Student: The target is a DUF2059 domain-containing protein from Pseudomonadota: MRSLSTPVAAVLLGIMLAAPAHAAPGTWDHAANIKDAAQRLAKLHKREGSTGVLKFLDACYRTHMLASDFSKGLESCMAQDYMHTQVLATIYSKLPPERLQRLGAPSPQRIADAMSTRFVAAFTQYKVSVADGEDFKKLVDTHGFPVFIKAVFPKGTPAEADAGKPDAGKTGGAKSGSEK
The starting design is a 94-residue minibinder: KSKIYKKLLEEFKEEGELDGLSKETLKKIEDLVDEFDDLADDLDEEEKEKNRRRLSNSIKIIVGMDADGPWDSNGKAEKHEKKLLKKFANGEDD
How does it sit on the target?

Tutor: Every structure and binding outcome here is predicted rather than measured. The binder mainly uses its third and fourth helices. On helix 3, I61 lies against target Y61, M65 and R118, D68 forms a salt bridge with that arginine, and N57 hydrogen-bonds to target Q125. Helix 4 covers a nonpolar patch made of target I91, L95, L103 and F153.

Student: In the loop between those helices, binder W71 rests on target P106. Is the target expected to be bound less tightly after W71K?

Tutor: No, more tightly, and this mutant becomes the template, the best design so far, on which further changes are made. K71 forms a backbone-to-backbone hydrogen bond with target G104. Its charge sits near target R110, which should be unfavorable, so the benefit may come from how the loop settles without the bulky ring.

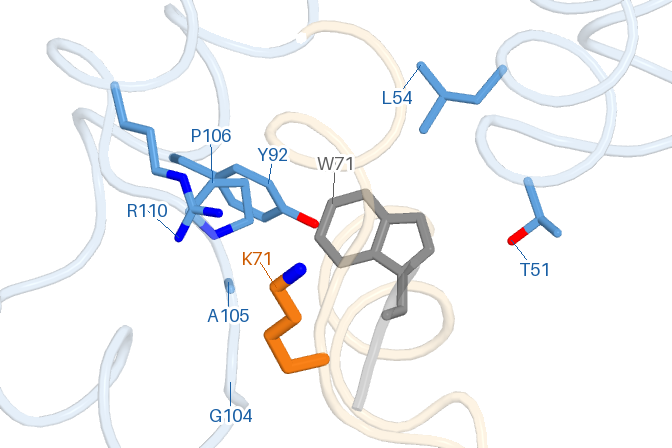
W71K near target G104, P106 and R110, with the old side chain gray, the new one orange and target residues blue. Each close-up shows one of several predicted models, with close polar atoms joined by dashes; the description keeps to bonds found in a majority of the models.

Student: Binder I62, on helix 3, only grazes target D58. Is the I62M mutant predicted to bind more strongly?

Tutor: Yes, it appears to, and it becomes the template. M62 also only grazes D58, while binder A67 loses a backbone hydrogen bond to target R110 and binder A77 leaves target A105. The contacts don't explain the gain.

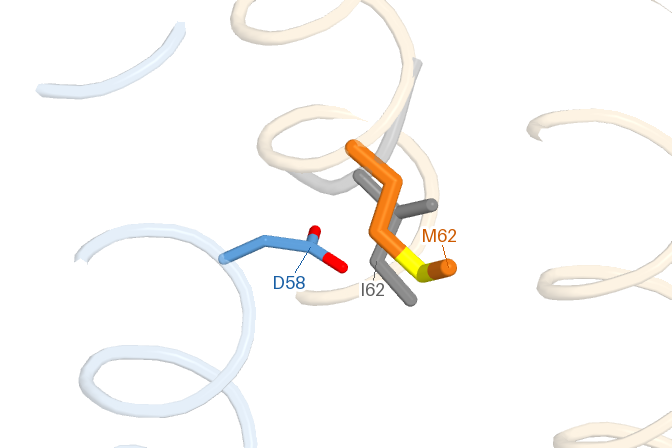
I62M beside target D58.

Student: On helix 4, binder L85 lies against target I91 and F153. Is L85F harmful or helpful?

Tutor: Neither, apparently: predicted binding is about the same, so the template keeps L85. The ring retains those neighbors and also reaches target H45, V87, L88 and V152. There seems to be room for it, but touching more residues need not improve a design.

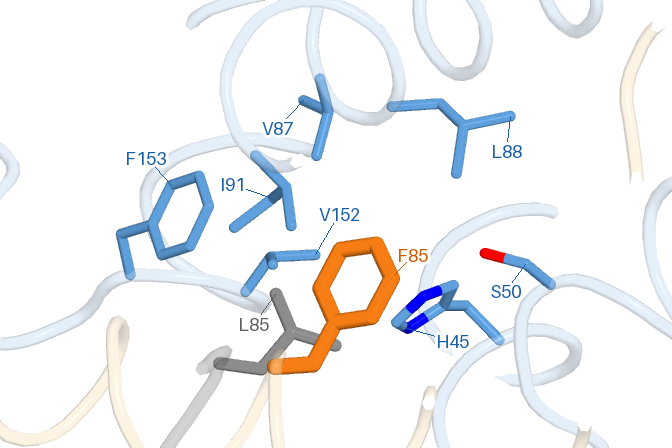
L85F among target H45, V87, L88, I91, V152 and F153.

Student: Back to binder M62, at the fringe of target D58. Does M62Q strengthen predicted binding?

Tutor: No, it gets weaker, and M62 stays. The glutamine does hydrogen-bond to D58, but an amide gives up bonds to water to do that, and the exchange may not pay here.

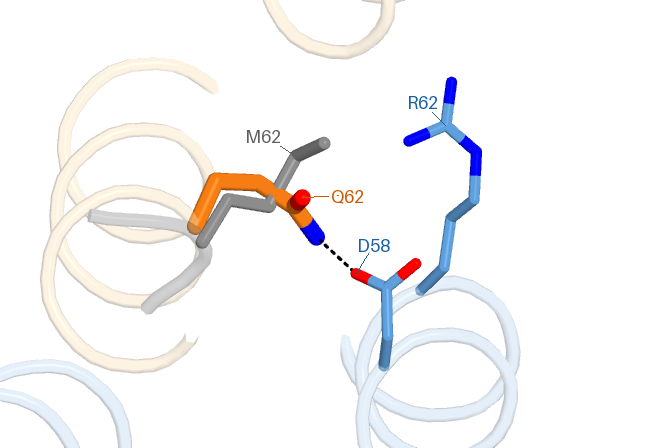
M62Q with target D58 and R62.

Student: On helix 4, binder E81 hydrogen-bonds to target S50 and touches I91, while binder N90 hardly reaches target K155. Will the modelled grip be looser after E81L with N90D?

Tutor: Yes, far looser, so neither is kept. L81 meets target L88 and Y92 but cannot make the hydrogen bond, and D90 remains marginal. Binder H80 and A89 also lose touch with target L95 and P154, respectively. The missing bond is a plausible cause, though the two changes aren't separated.

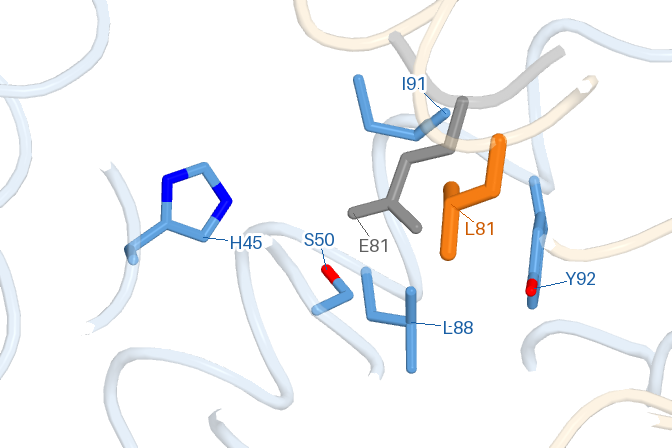
E81L among target H45, S50, L88, I91 and Y92.

Student: Binder E35, on helix 2, has no consistent contact with the target. Is E35P predicted to bind more strongly?

Tutor: No, far more weakly, with no reliable placement on the target, so E35 stays. Proline lacks the backbone hydrogen that a helix uses to hold itself together. It probably disturbs the binder's own fold, which can matter even without direct contact.

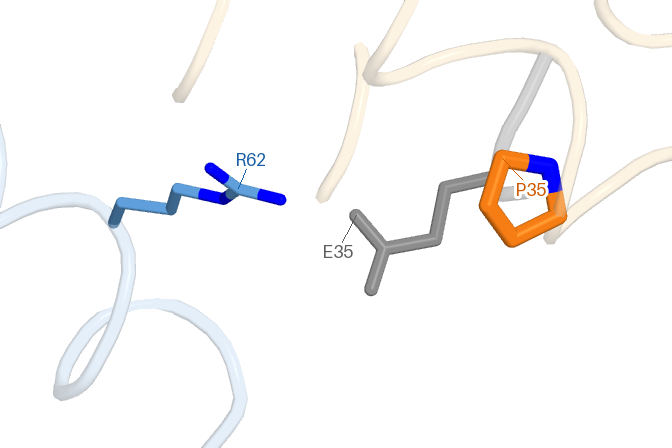
E35P near target R62, with the mutant laid onto the template's pose.

Student: Binder N57, on helix 3, touches target A121 and hydrogen-bonds to Q125. Is N57L harmful or helpful?

Tutor: Very harmful, by prediction, and it is dropped. How this mutant sits is uncertain, so there are no new contacts to read. Leucine is close to asparagine in size but has no amide, suggesting that the bond to Q125 matters.

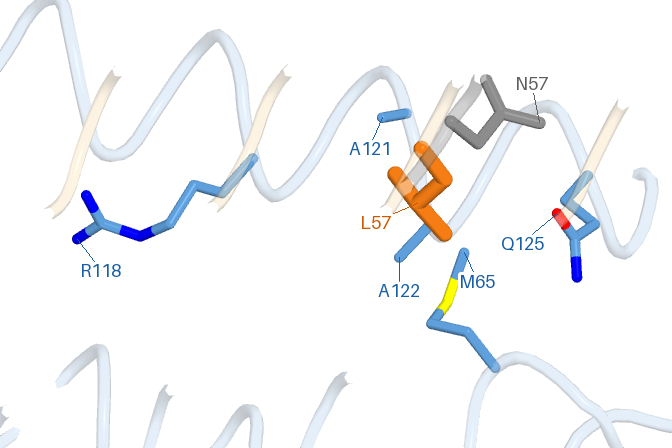
N57L near target A121, A122 and Q125, with the mutant laid onto the template's pose.

Student: Further along helix 3, the backbone of binder G64 hydrogen-bonds to target R118. Does G64P strengthen computed binding?

Tutor: No, it gets far weaker, and no trustworthy arrangement emerges. G64 stays. Proline likely distorts the helix or crowds the target just where the backbone meets that arginine.

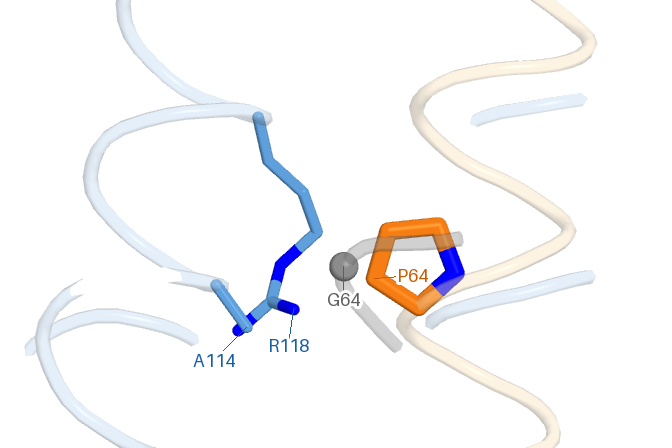
G64P beside target A114 and R118.

Student: Binder R54, on helix 3, leans on target Q125, and binder H80, on helix 4, on target L95 and L103. Is the target expected to be held less tightly after R54L with H80E?

Tutor: No, more tightly, and both enter the template. Binder L54 touches target M65 as well as Q125. E80 keeps the histidine's neighbors and adds a salt bridge to target R99. Elsewhere, binder I61 gains target A122, while binder F36 leaves target L66. The nonpolar contact, the charge pairing or both could be responsible.

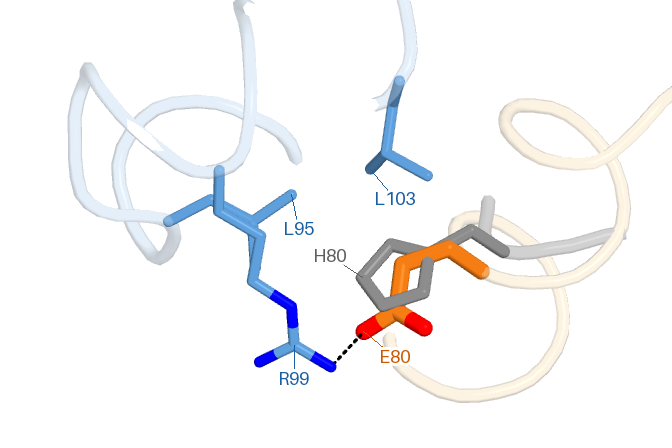
H80E with target L95, R99 and L103, with the old binder laid onto the new pose.

Student: Binder D38, on helix 2, makes no lasting target contact. Is D38E predicted to bind more strongly?

Tutor: No, it appears comparable, so D38 stays. E38 finds no regular partner either, though binder L54 gains a backbone hydrogen bond to target Q125. Keeping the same charge outside the interface presumably alters little.

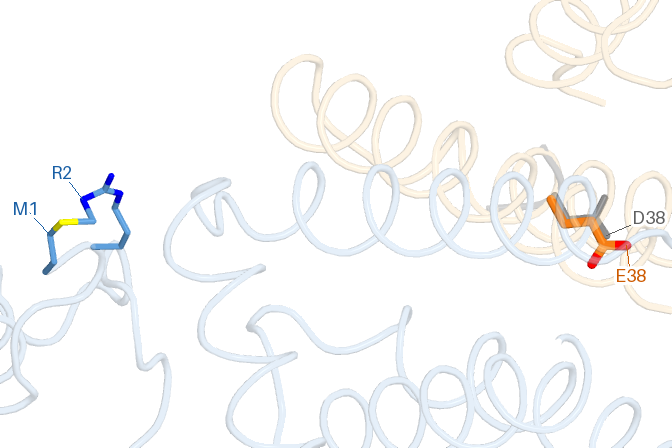
D38E with target M1 and R2.

Student: Binder M65, on helix 3, sits against target L54, L57, Y61 and R118. Binder G69, in the loop, just brushes target L54, G104 and P106. Is M65V with G69M harmful or helpful?

Tutor: Helpful, the prediction says, and the template takes both. V65 touches target L54 and D58, and M69 settles on that same leucine. Binder D68 gains contact with target I111 and is no longer close to the like charge of target D81. Better cover of the leucine or less repulsion may explain it, but neither change can be credited alone.

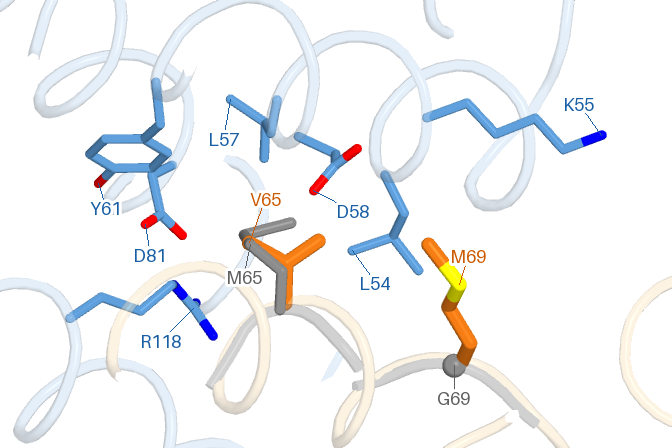
M65V and G69M with target L54, L57, D58, Y61, D81 and R118.

Student: Binder L84, on helix 4, nestles among target I91, K94 and L95. Does L84R strengthen predicted binding?

Tutor: No, it gets far weaker, and L84 stays. The arginine still touches I91 and L95, but its charge comes near target R99, and the binder shifts. Repulsion, along with a charged group on a nonpolar patch, is the likely cost.

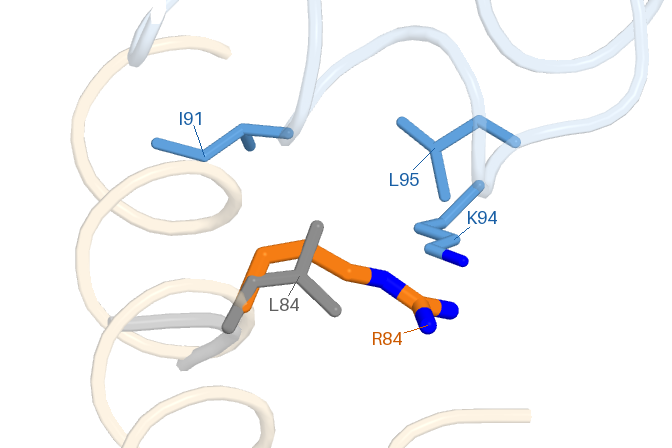
L84R against target I91, K94 and L95.

Student: Binder N57 still touches target A121 and bonds to Q125, while binder A77, on helix 4, skims target Y92 and L103. Will modelled binding be less tight after N57A with A77L?

Tutor: Yes, less tight, so the template stands. A57 stays against A121 and Q125 without the hydrogen bond, and L77 fits against target Y92, L103 and A105. Binder D68 also loses target L88. Losing the amide would agree with N57L, although the effect of A77L alone is unknown.

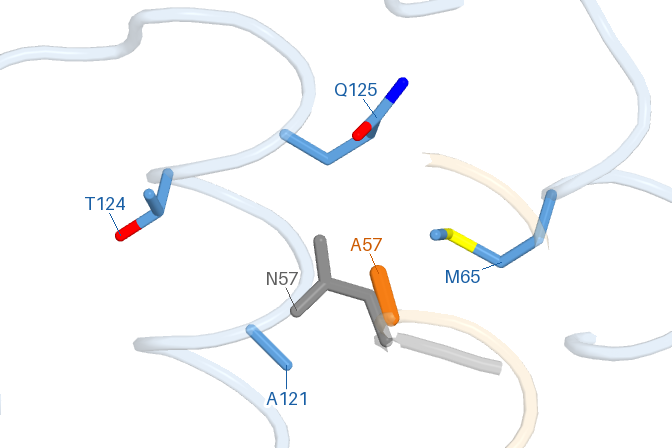
N57A with target M65, A121, T124 and Q125.

Student: Binder E81 still bonds to target S50 and touches I91. Is E81W predicted to bind more strongly?

Tutor: No, it appears comparable, and E81 stays. Tryptophan hydrogen-bonds to target H45 and lies against S50, V87, L88 and I91, while binder E78 picks up a bond to the backbone of target S50. These may make up for the glutamate's lost bond.

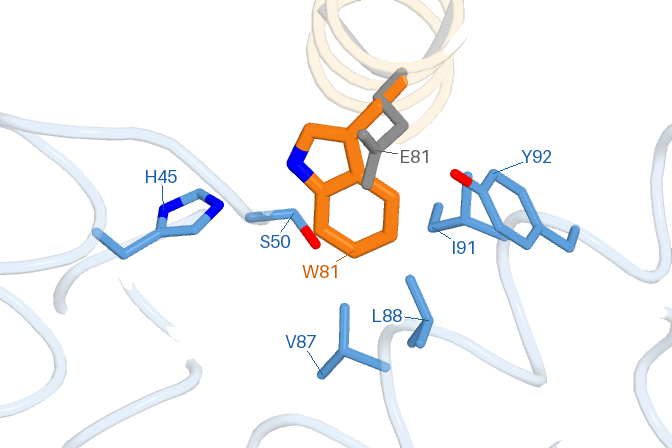
E81W among target H45, S50, V87, L88 and I91.

Student: With binder N57 bonded to target Q125 and binder E81 to target S50, is N57I with E81F harmful or helpful?

Tutor: Very harmful to predicted binding, so neither is kept. I57 touches target A121 and Q125, and F81 meets target S50, L88, I91 and Y92, but neither side chain can hydrogen-bond. Binder L54 and I61 also lose target Q125 and A122, respectively. Either change, or both, could be at fault.

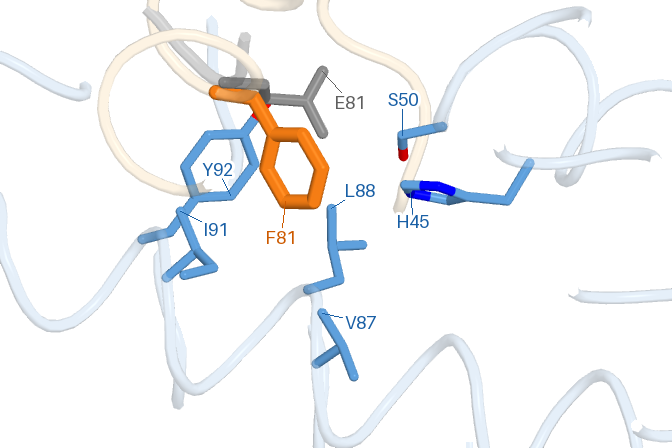
E81F among target S50, L88, I91 and Y92.

Student: E81D keeps the charge but shortens the binder side chain that reaches target S50 and I91. Does it strengthen computed binding?

Tutor: No, it gets weaker, and E81 stays. The aspartate touches and hydrogen-bonds to target Y92 instead. It is probably too short to reach S50, so charge alone seems insufficient.

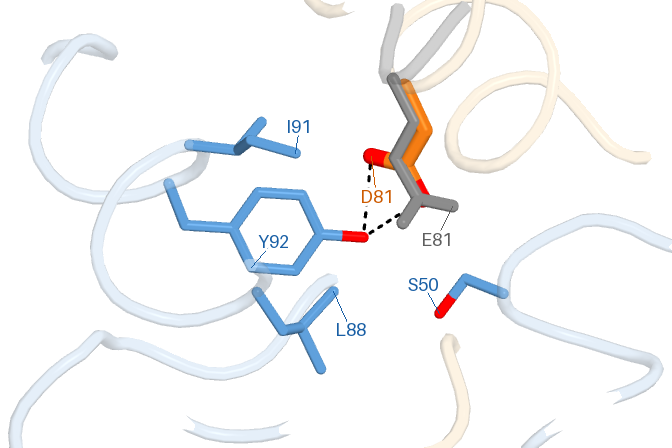
E81D with target S50, L88, I91 and Y92.

Student: Which design ranks best overall?

Tutor: The template carrying W71K, I62M, R54L, H80E, M65V and G69M. It is predicted to bind far better than the start, with a confidently modelled interface. Its sequence is: KSKIYKKLLEEFKEEGELDGLSKETLKKIEDLVDEFDDLADDLDEEEKEKNRRLLSNSIKIMVGVDADMPKDSNGKAEKEEKKLLKKFANGEDD

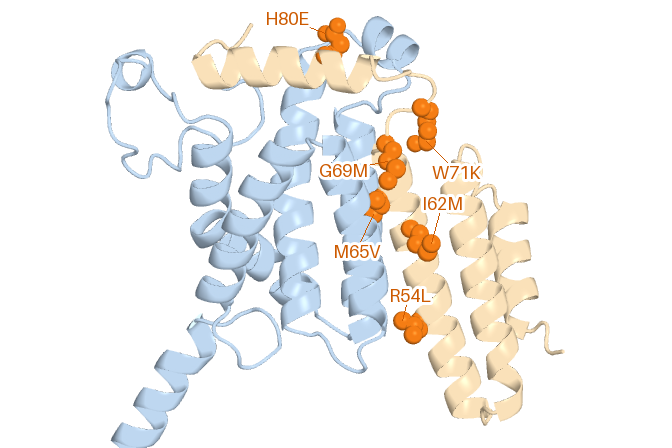
The whole final complex, with the target pale blue, the binder pale orange and side chains that differ from the start as orange spheres.

Student: So what does this target want from a binder?

Tutor: The predictions favor two intact helices combining nonpolar contact with well-placed polar groups. On helix 3, that means I61 against target Y61 and M65, the N57 amide at target Q125, and the G64 backbone and D68 charge at target R118. Methionine is preferred to isoleucine or glutamine at binder position 62, and lysine to tryptophan at loop position 71.

On helix 4, they favor leucine at 84 and leucine or phenylalanine at 85, covering the patch around target I91. Position 81 seems to need a side chain that can hydrogen-bond to target S50 or H45, as glutamate and tryptophan do. Two pairs are supported only jointly: binder L54 with an E80 facing target R99, and binder V65 with M69 around target L54.

They argue against proline at helical positions 35 and 64, a positive charge at 84, a shorter acid at 81 and a nonpolar replacement for N57. An added contact or hydrogen bond does not by itself promise better predicted binding.